Biochemist: The target is PhnG, a protein of the bacterial phosphonate C-P lyase system.

Its sequence is: MSNEHPVPSEQTAEQQSRRRWMSVLSKADFPDLDALWGNLPSKPAWTVVRPPEIGMVMVRGRAGGSGGRFNLGEMTVTRCAVQLDDGALGFGYVMGRNKPHAELAAVVDAMMQTPSRRDTLERVLIAPLSLRHDARTDQRGRKAASTKVEFFTVVRGS

The starting minibinder is: GEEQREFAARARAVRRRAVAEAAKYVHIAFSMPDGERSDRLIELLLDFSGASSRLLDAIDHGASLETLQALFRDFDRGFRRVQDYVA

Predicted starting complex, target first:
């Protein structure tokens, strides 16, 4: 850190973990997410801070990894923000136009931030969704990395 | 001990007020034109929310005074970063 502003490794690791589960939630098949959510034995109450809103983001890429950025196209996303009854803020950021998906993703995001809930939610919800997504990708023969921009780090409205 | 319980009680109260204010900043972030500024504010709010939730969880599980103090510093730093960005 050349600017004397510390960036603890713990904070970076937390950011990486959150990006992972947000990516899984964003790409999940909503019926799978809804069913797994429905089976949770305990669910918090929440309020909607920002209602689900459909928008578009510009997908950008880089030629050869070192070139200038260029537009690959637009992707429809739905964004939502919620607050759990314990105050945790959660953000939903899902591909497509499914508003219930975005809200549920936000609720799960907020729940995942609580360490004592995280291992259980990973086992019963996040990991199964990740496996089902990978299976669908393998089924279609599209396992290779896409040129798609990391969904959670690019926020472009319409 | 007594010092741990007193610290936990004060930390919980401060956290509650900060989280309530942070919800207002979420409205600001989602109302901003999409771009680098709104992305940055959202990122800071995500970091703050995580730090706040870790602090609360530790309080609820009776973590040691040393642990609570460290988590409170992370929480406080996260909140100040949000405040400074919107100021």

Where does it sit?

Structural biologist: Two binder helices lie across a PhnG sheet bearing Val49, Leu89 and Phe91, bordered by polar target residues including Arg18, Arg79, Asp86 and Gln113. Every structure and effect here is a computed prediction, unconfirmed by experiment.

Biochemist: Call the best design so far the template. Binder Leu56, on the second helix, rests against target Asp86. Is the p.Leu56Phe variant tighter or looser than the start?

Structural biologist: Tighter, by prediction, so it becomes the template. The ring still meets Asp86, while binder Phe30, Ser31 and Asp47 gain polar contacts with target Arg79, Arg50 and Arg18, respectively. The extra bulk may settle both helices more favorably.

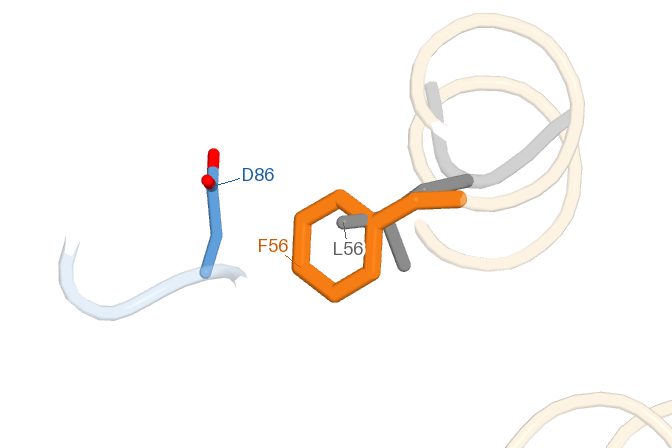
The p.Leu56Phe site, with the old side chain gray, the new one orange and target Asp86 blue. Throughout, dashed lines are the polar contacts of just the one model drawn; the text counts only contacts that most of the models share.

Biochemist: Binder Ser53 touches target Gln113. Would you rate p.Ser53Thr positive, negative or null for affinity?

Structural biologist: Strongly negative, as modelled. Threonine reaches target Ala88 and hydrogen bonds to the Gln113 backbone, but binder Asp57 loses its packing against target Ser116. A branched side chain may be too bulky here.

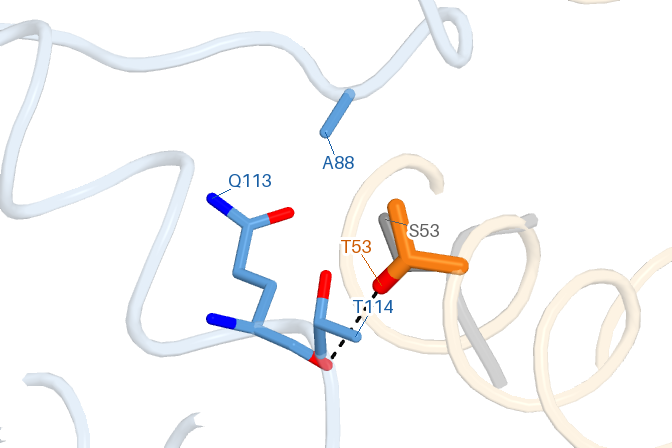
The p.Ser53Thr site with target Ala88, Gln113 and Thr114.

Biochemist: On the first helix, binder Phe30 lies against target Arg50, Arg79, Cys80, Ala81 and Phe91. Is binding lost with p.Phe30Trp?

Structural biologist: No, it's predicted to be preserved, and the template keeps phenylalanine. Tryptophan holds most of those contacts and trades target Phe91 for Tyr93, apparently an even exchange.

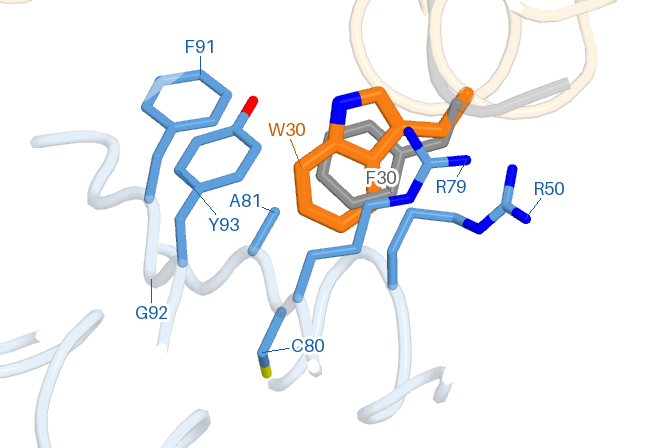
The p.Phe30Trp site with target Arg50, Arg79, Cys80, Ala81, Phe91 and Tyr93.

Biochemist: Binder Asp57 contacts target Thr114, Pro115 and Ser116, hydrogen bonding to that serine's backbone and side chain. How does p.Asp57Arg stack up against the template?

Structural biologist: Far behind it in predicted binding. The variant cannot be placed reliably, so its contacts are unknown. Presumably a long, positive side chain cannot replace a short carboxylate that accepts hydrogen bonds.

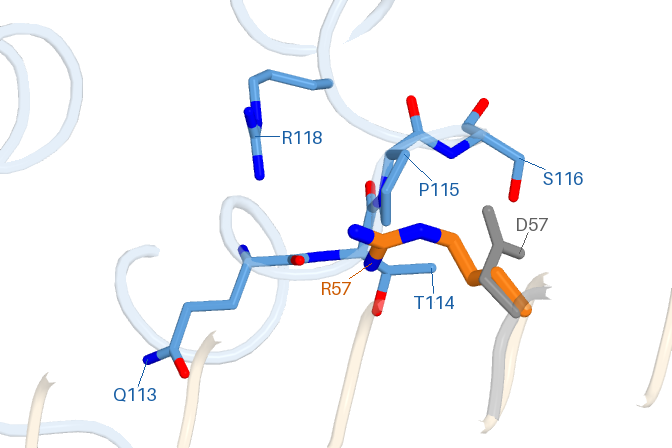
The p.Asp57Arg variant laid onto the template's pose, near target Thr114, Pro115, Ser116 and Arg118.

Biochemist: Binder Ala23, on the first helix, only grazes target Val49 and Gln83. How would you describe the impact of p.Ala23Leu?

Structural biologist: Very negative, the prediction suggests. Leucine presses against both, but binder Val19 loses target Gln83 and Gly87, and binder Val26 loses target Leu89. The larger residue probably props the helix away from the sheet.

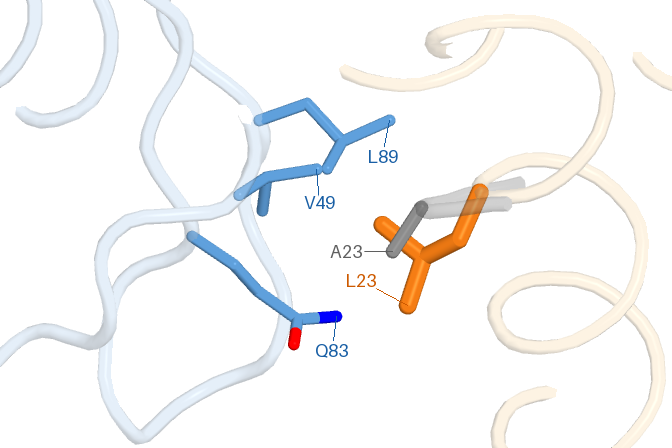
The p.Ala23Leu site with target Val49, Gln83 and Leu89.

Biochemist: Back to binder Asp57 and its hydrogen bonds with target Ser116. Does p.Asp57His make a tighter or looser binder?

Structural biologist: A much looser one is expected. Histidine touches only target Pro115, and the Ser116 bonds disappear. Together with the arginine result, that suggests this spot needs aspartate's compact carboxylate.

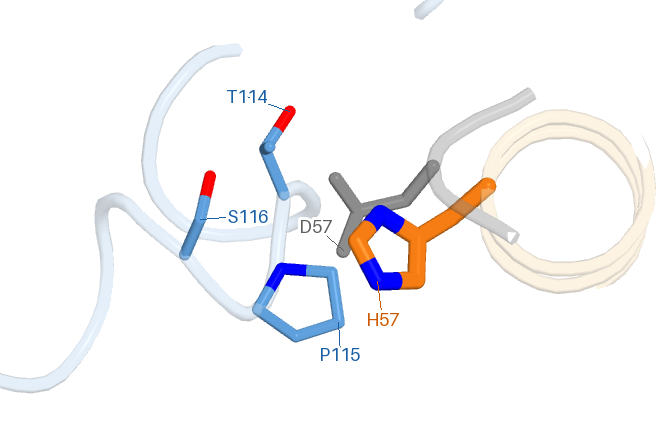
The p.Asp57His site with target Thr114, Pro115 and Ser116.

Biochemist: Binder Ile42, on the second helix, leans on target Phe91 and Tyr93. How do you rate p.Ile42Arg for affinity?

Structural biologist: Sharply negative, as computed. Arginine still touches Phe91 but brings its charge close to target Arg79, which loses its hydrogen bond to the backbone of binder Phe30. Repulsion likely outweighs a new salt bridge between Arg79 and binder Asp34.

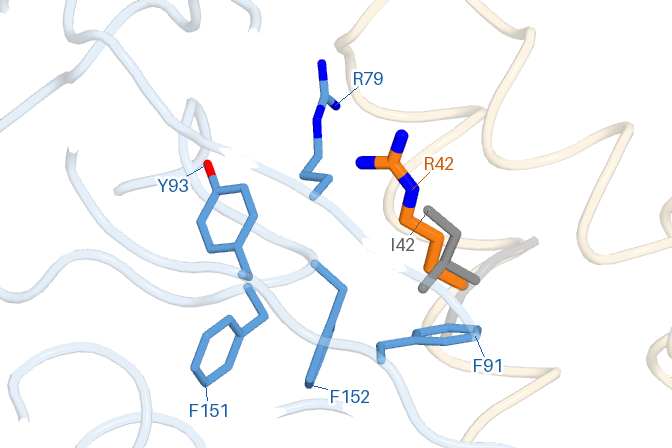
The p.Ile42Arg site with target Arg79, Phe91 and Tyr93.

Biochemist: A turn along, binder Leu46 contacts target Arg18 and Phe91, and its backbone hydrogen bonds to Arg18. Is binding lost with p.Leu46Met?

Structural biologist: No, a gain is predicted, and Met46 joins Phe56 in the template. Methionine keeps those contacts and also reaches target Met22 and Phe152. Its longer, flexible chain seems to fill hydrophobic space that branched leucine cannot.

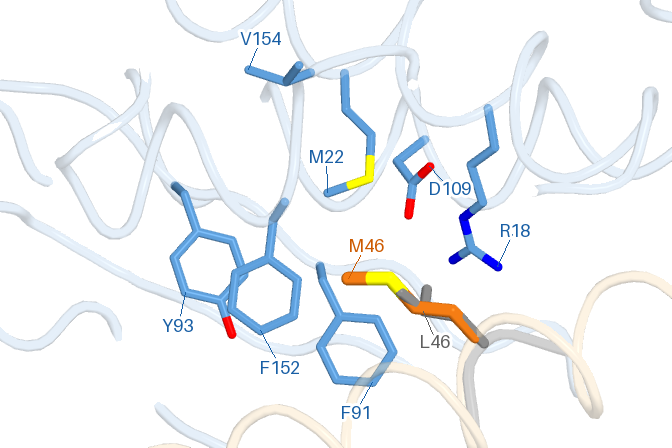
The p.Leu46Met site with target Arg18, Met22, Phe91 and Phe152.

Biochemist: Binder Phe30 still occupies its patch around target Ala81 and Phe91. How does p.Phe30Tyr compare with the new template?

Structural biologist: Far behind on modelled binding. The binder shifts, putting the tyrosine against target Arg18, Arg19, Met22 and Tyr93, while binder His27 and Ser31 let go of target Arg50. Since tryptophan is tolerated, the likely problem is the hydroxyl at the ring's tip rather than size alone.

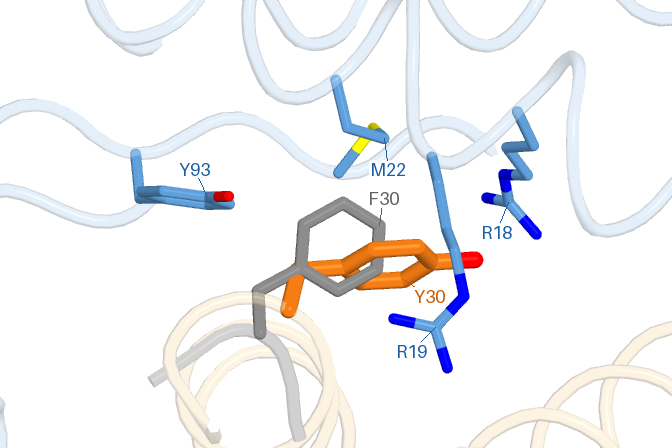
The p.Phe30Tyr site, with the old binder laid onto the new pose, beside target Arg18, Arg19, Met22 and Tyr93.

Biochemist: Binder His27 lies against target Val49 and Arg50, with a hydrogen bond from its backbone to Arg50. Tighter or looser with p.His27Lys?

Structural biologist: Neither; predicted affinity about matches the template, which keeps histidine. Lysine loses the hydrogen bond but touches both residues, so its hydrocarbon stem may substitute for the ring.

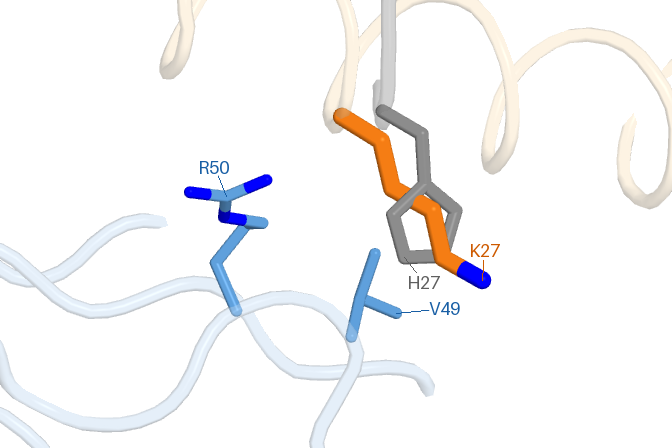
The p.His27Lys site with target Val49 and Arg50.

Biochemist: On the second helix, binder Ser49 touches target Leu89 and hydrogen bonds to its backbone and to target Gln113. Is p.Ser49Asp positive, negative or null?

Structural biologist: Heavily negative for computed affinity. Aspartate keeps the Leu89 contacts and forms a salt bridge with target Arg18, but the Gln113 bond goes, the binder moves, and its His27 leaves target Val49 and Arg50. The position seems suited to a small, neutral hydroxyl.

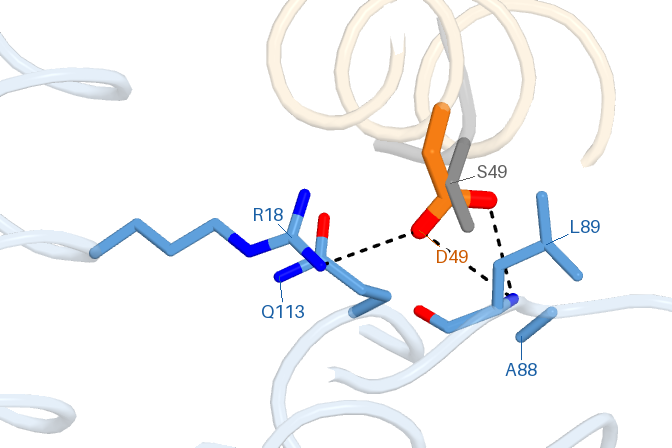
The p.Ser49Asp site with target Arg18, Leu89 and Gln113.

Biochemist: Binder Arg15, on the first helix, hydrogen bonds to the backbone of target Asp86. What is the impact of p.Arg15Tyr?

Structural biologist: A large drop in predicted binding. Tyrosine bonds to the same backbone, yet the pose changes and binder Asp47 loses target Gln15. Arginine's charge or reach may help orient the binder, though the local contacts don't explain the drop.

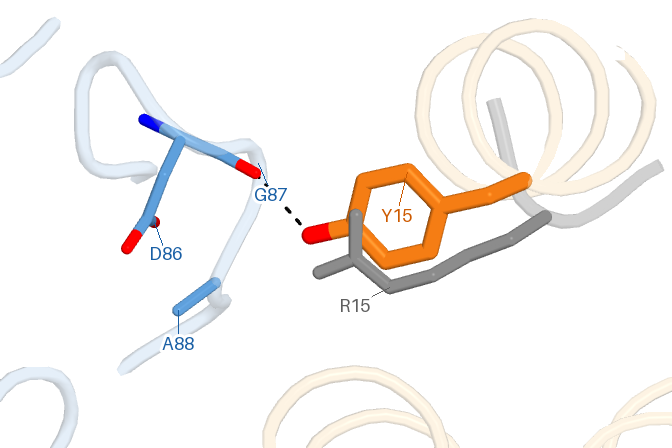
The p.Arg15Tyr site with target Asp86, Gly87 and Ala88.

Biochemist: Returning to binder Ser53, beside target Gln113, is binding lost with p.Ser53His?

Structural biologist: Yes, it's expected to decline steeply. Histidine adds contacts with target Asp86 and Ala88, including a hydrogen bond to Asp86, but binder Arg54 and Asp57 lose packing against target Pro115 and Ser116. As with threonine, added bulk appears to dislodge the neighbors.

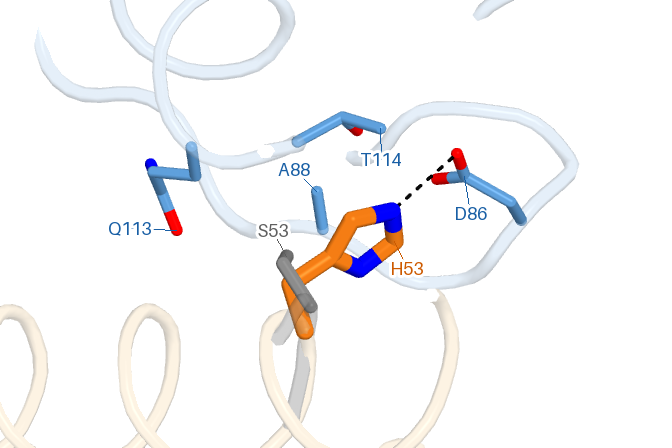
The p.Ser53His site with target Asp86, Ala88 and Gln113.

Biochemist: Binder Asp34, in a loop, just brushes target Val57. Where does p.Asp34Gly stand against the template?

Structural biologist: Roughly level in the prediction, so aspartate stays. Glycine makes only glancing contact with target Val155 and Arg156, and this position probably contributes little.

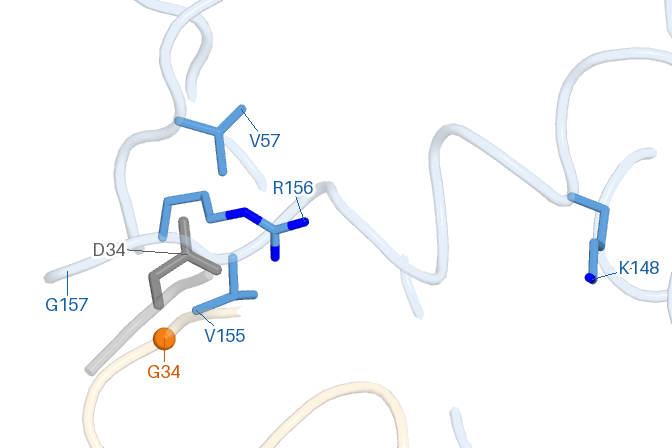
The p.Asp34Gly site with target Val57, Val155 and Arg156.

Biochemist: Binder Ser49 links the target's Leu89 backbone and Gln113 through hydrogen bonds. How would you describe the effect of p.Ser49Val?

Structural biologist: Negative for modelled binding. Valine sits against target Leu89 and Phe91 but makes neither bond. Hydrophobic contact apparently doesn't repay the loss of the hydroxyl, consistent with the aspartate result.

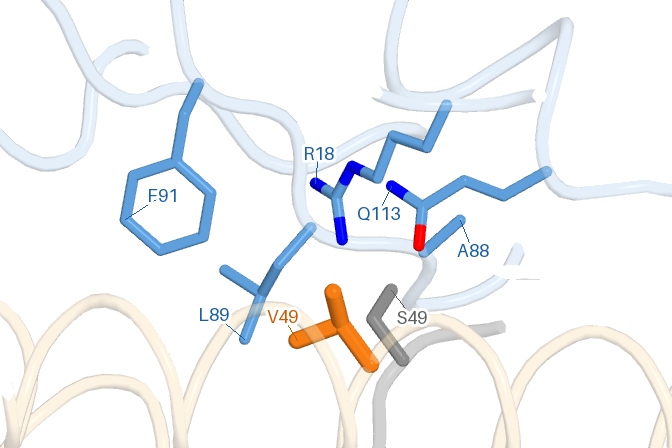
The p.Ser49Val site with target Leu89, Phe91 and Gln113.

Biochemist: Which variant ranks best overall?

Structural biologist: The one carrying p.Leu46Met/p.Leu56Phe. It is predicted to bind far better than the start, with a confidently modelled interface.

Its sequence is: GEEQREFAARARAVRRRAVAEAAKYVHIAFSMPDGERSDRLIELLMDFSGASSRLFDAIDHGASLETLQALFRDFDRGFRRVQDYVA

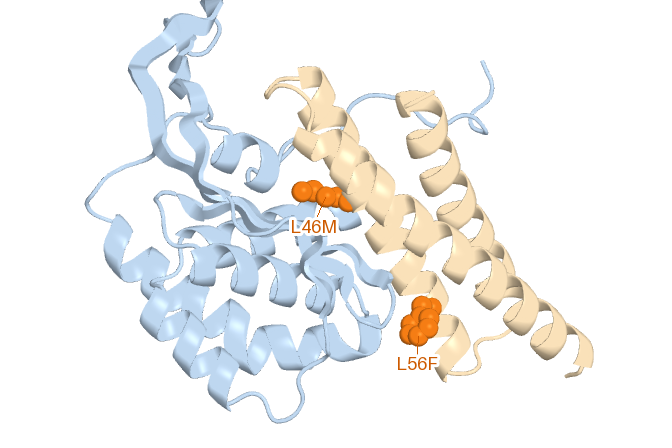
The whole complex, with the target pale blue, the binder pale orange and the p.Leu46Met/p.Leu56Phe side chains as orange spheres.

Biochemist: So what does PhnG want from a binder?

Structural biologist: The predictions favor a hydrophobic center over target Phe91, made of binder Val26, Phe30, Ile42 and a flexible Met46 that extends to target Met22 and Phe152. Tryptophan also serves at binder position 30, and phenylalanine beats leucine at 56. Around that center, they favor specific polar partners: binder Ser49 for the target's Leu89 backbone and Gln113, binder Asp57 for target Ser116, and binder Arg15 for the target's Asp86 backbone. Lysine at binder position 27 and glycine at 34 are tolerated.

They argue against enlarging binder Ala23 or Ser53, replacing the polar partners, putting tyrosine at position 30, or placing positive charge at position 42, near target Arg79. On this surface, a mutation that adds contacts of its own often costs its neighbors theirs.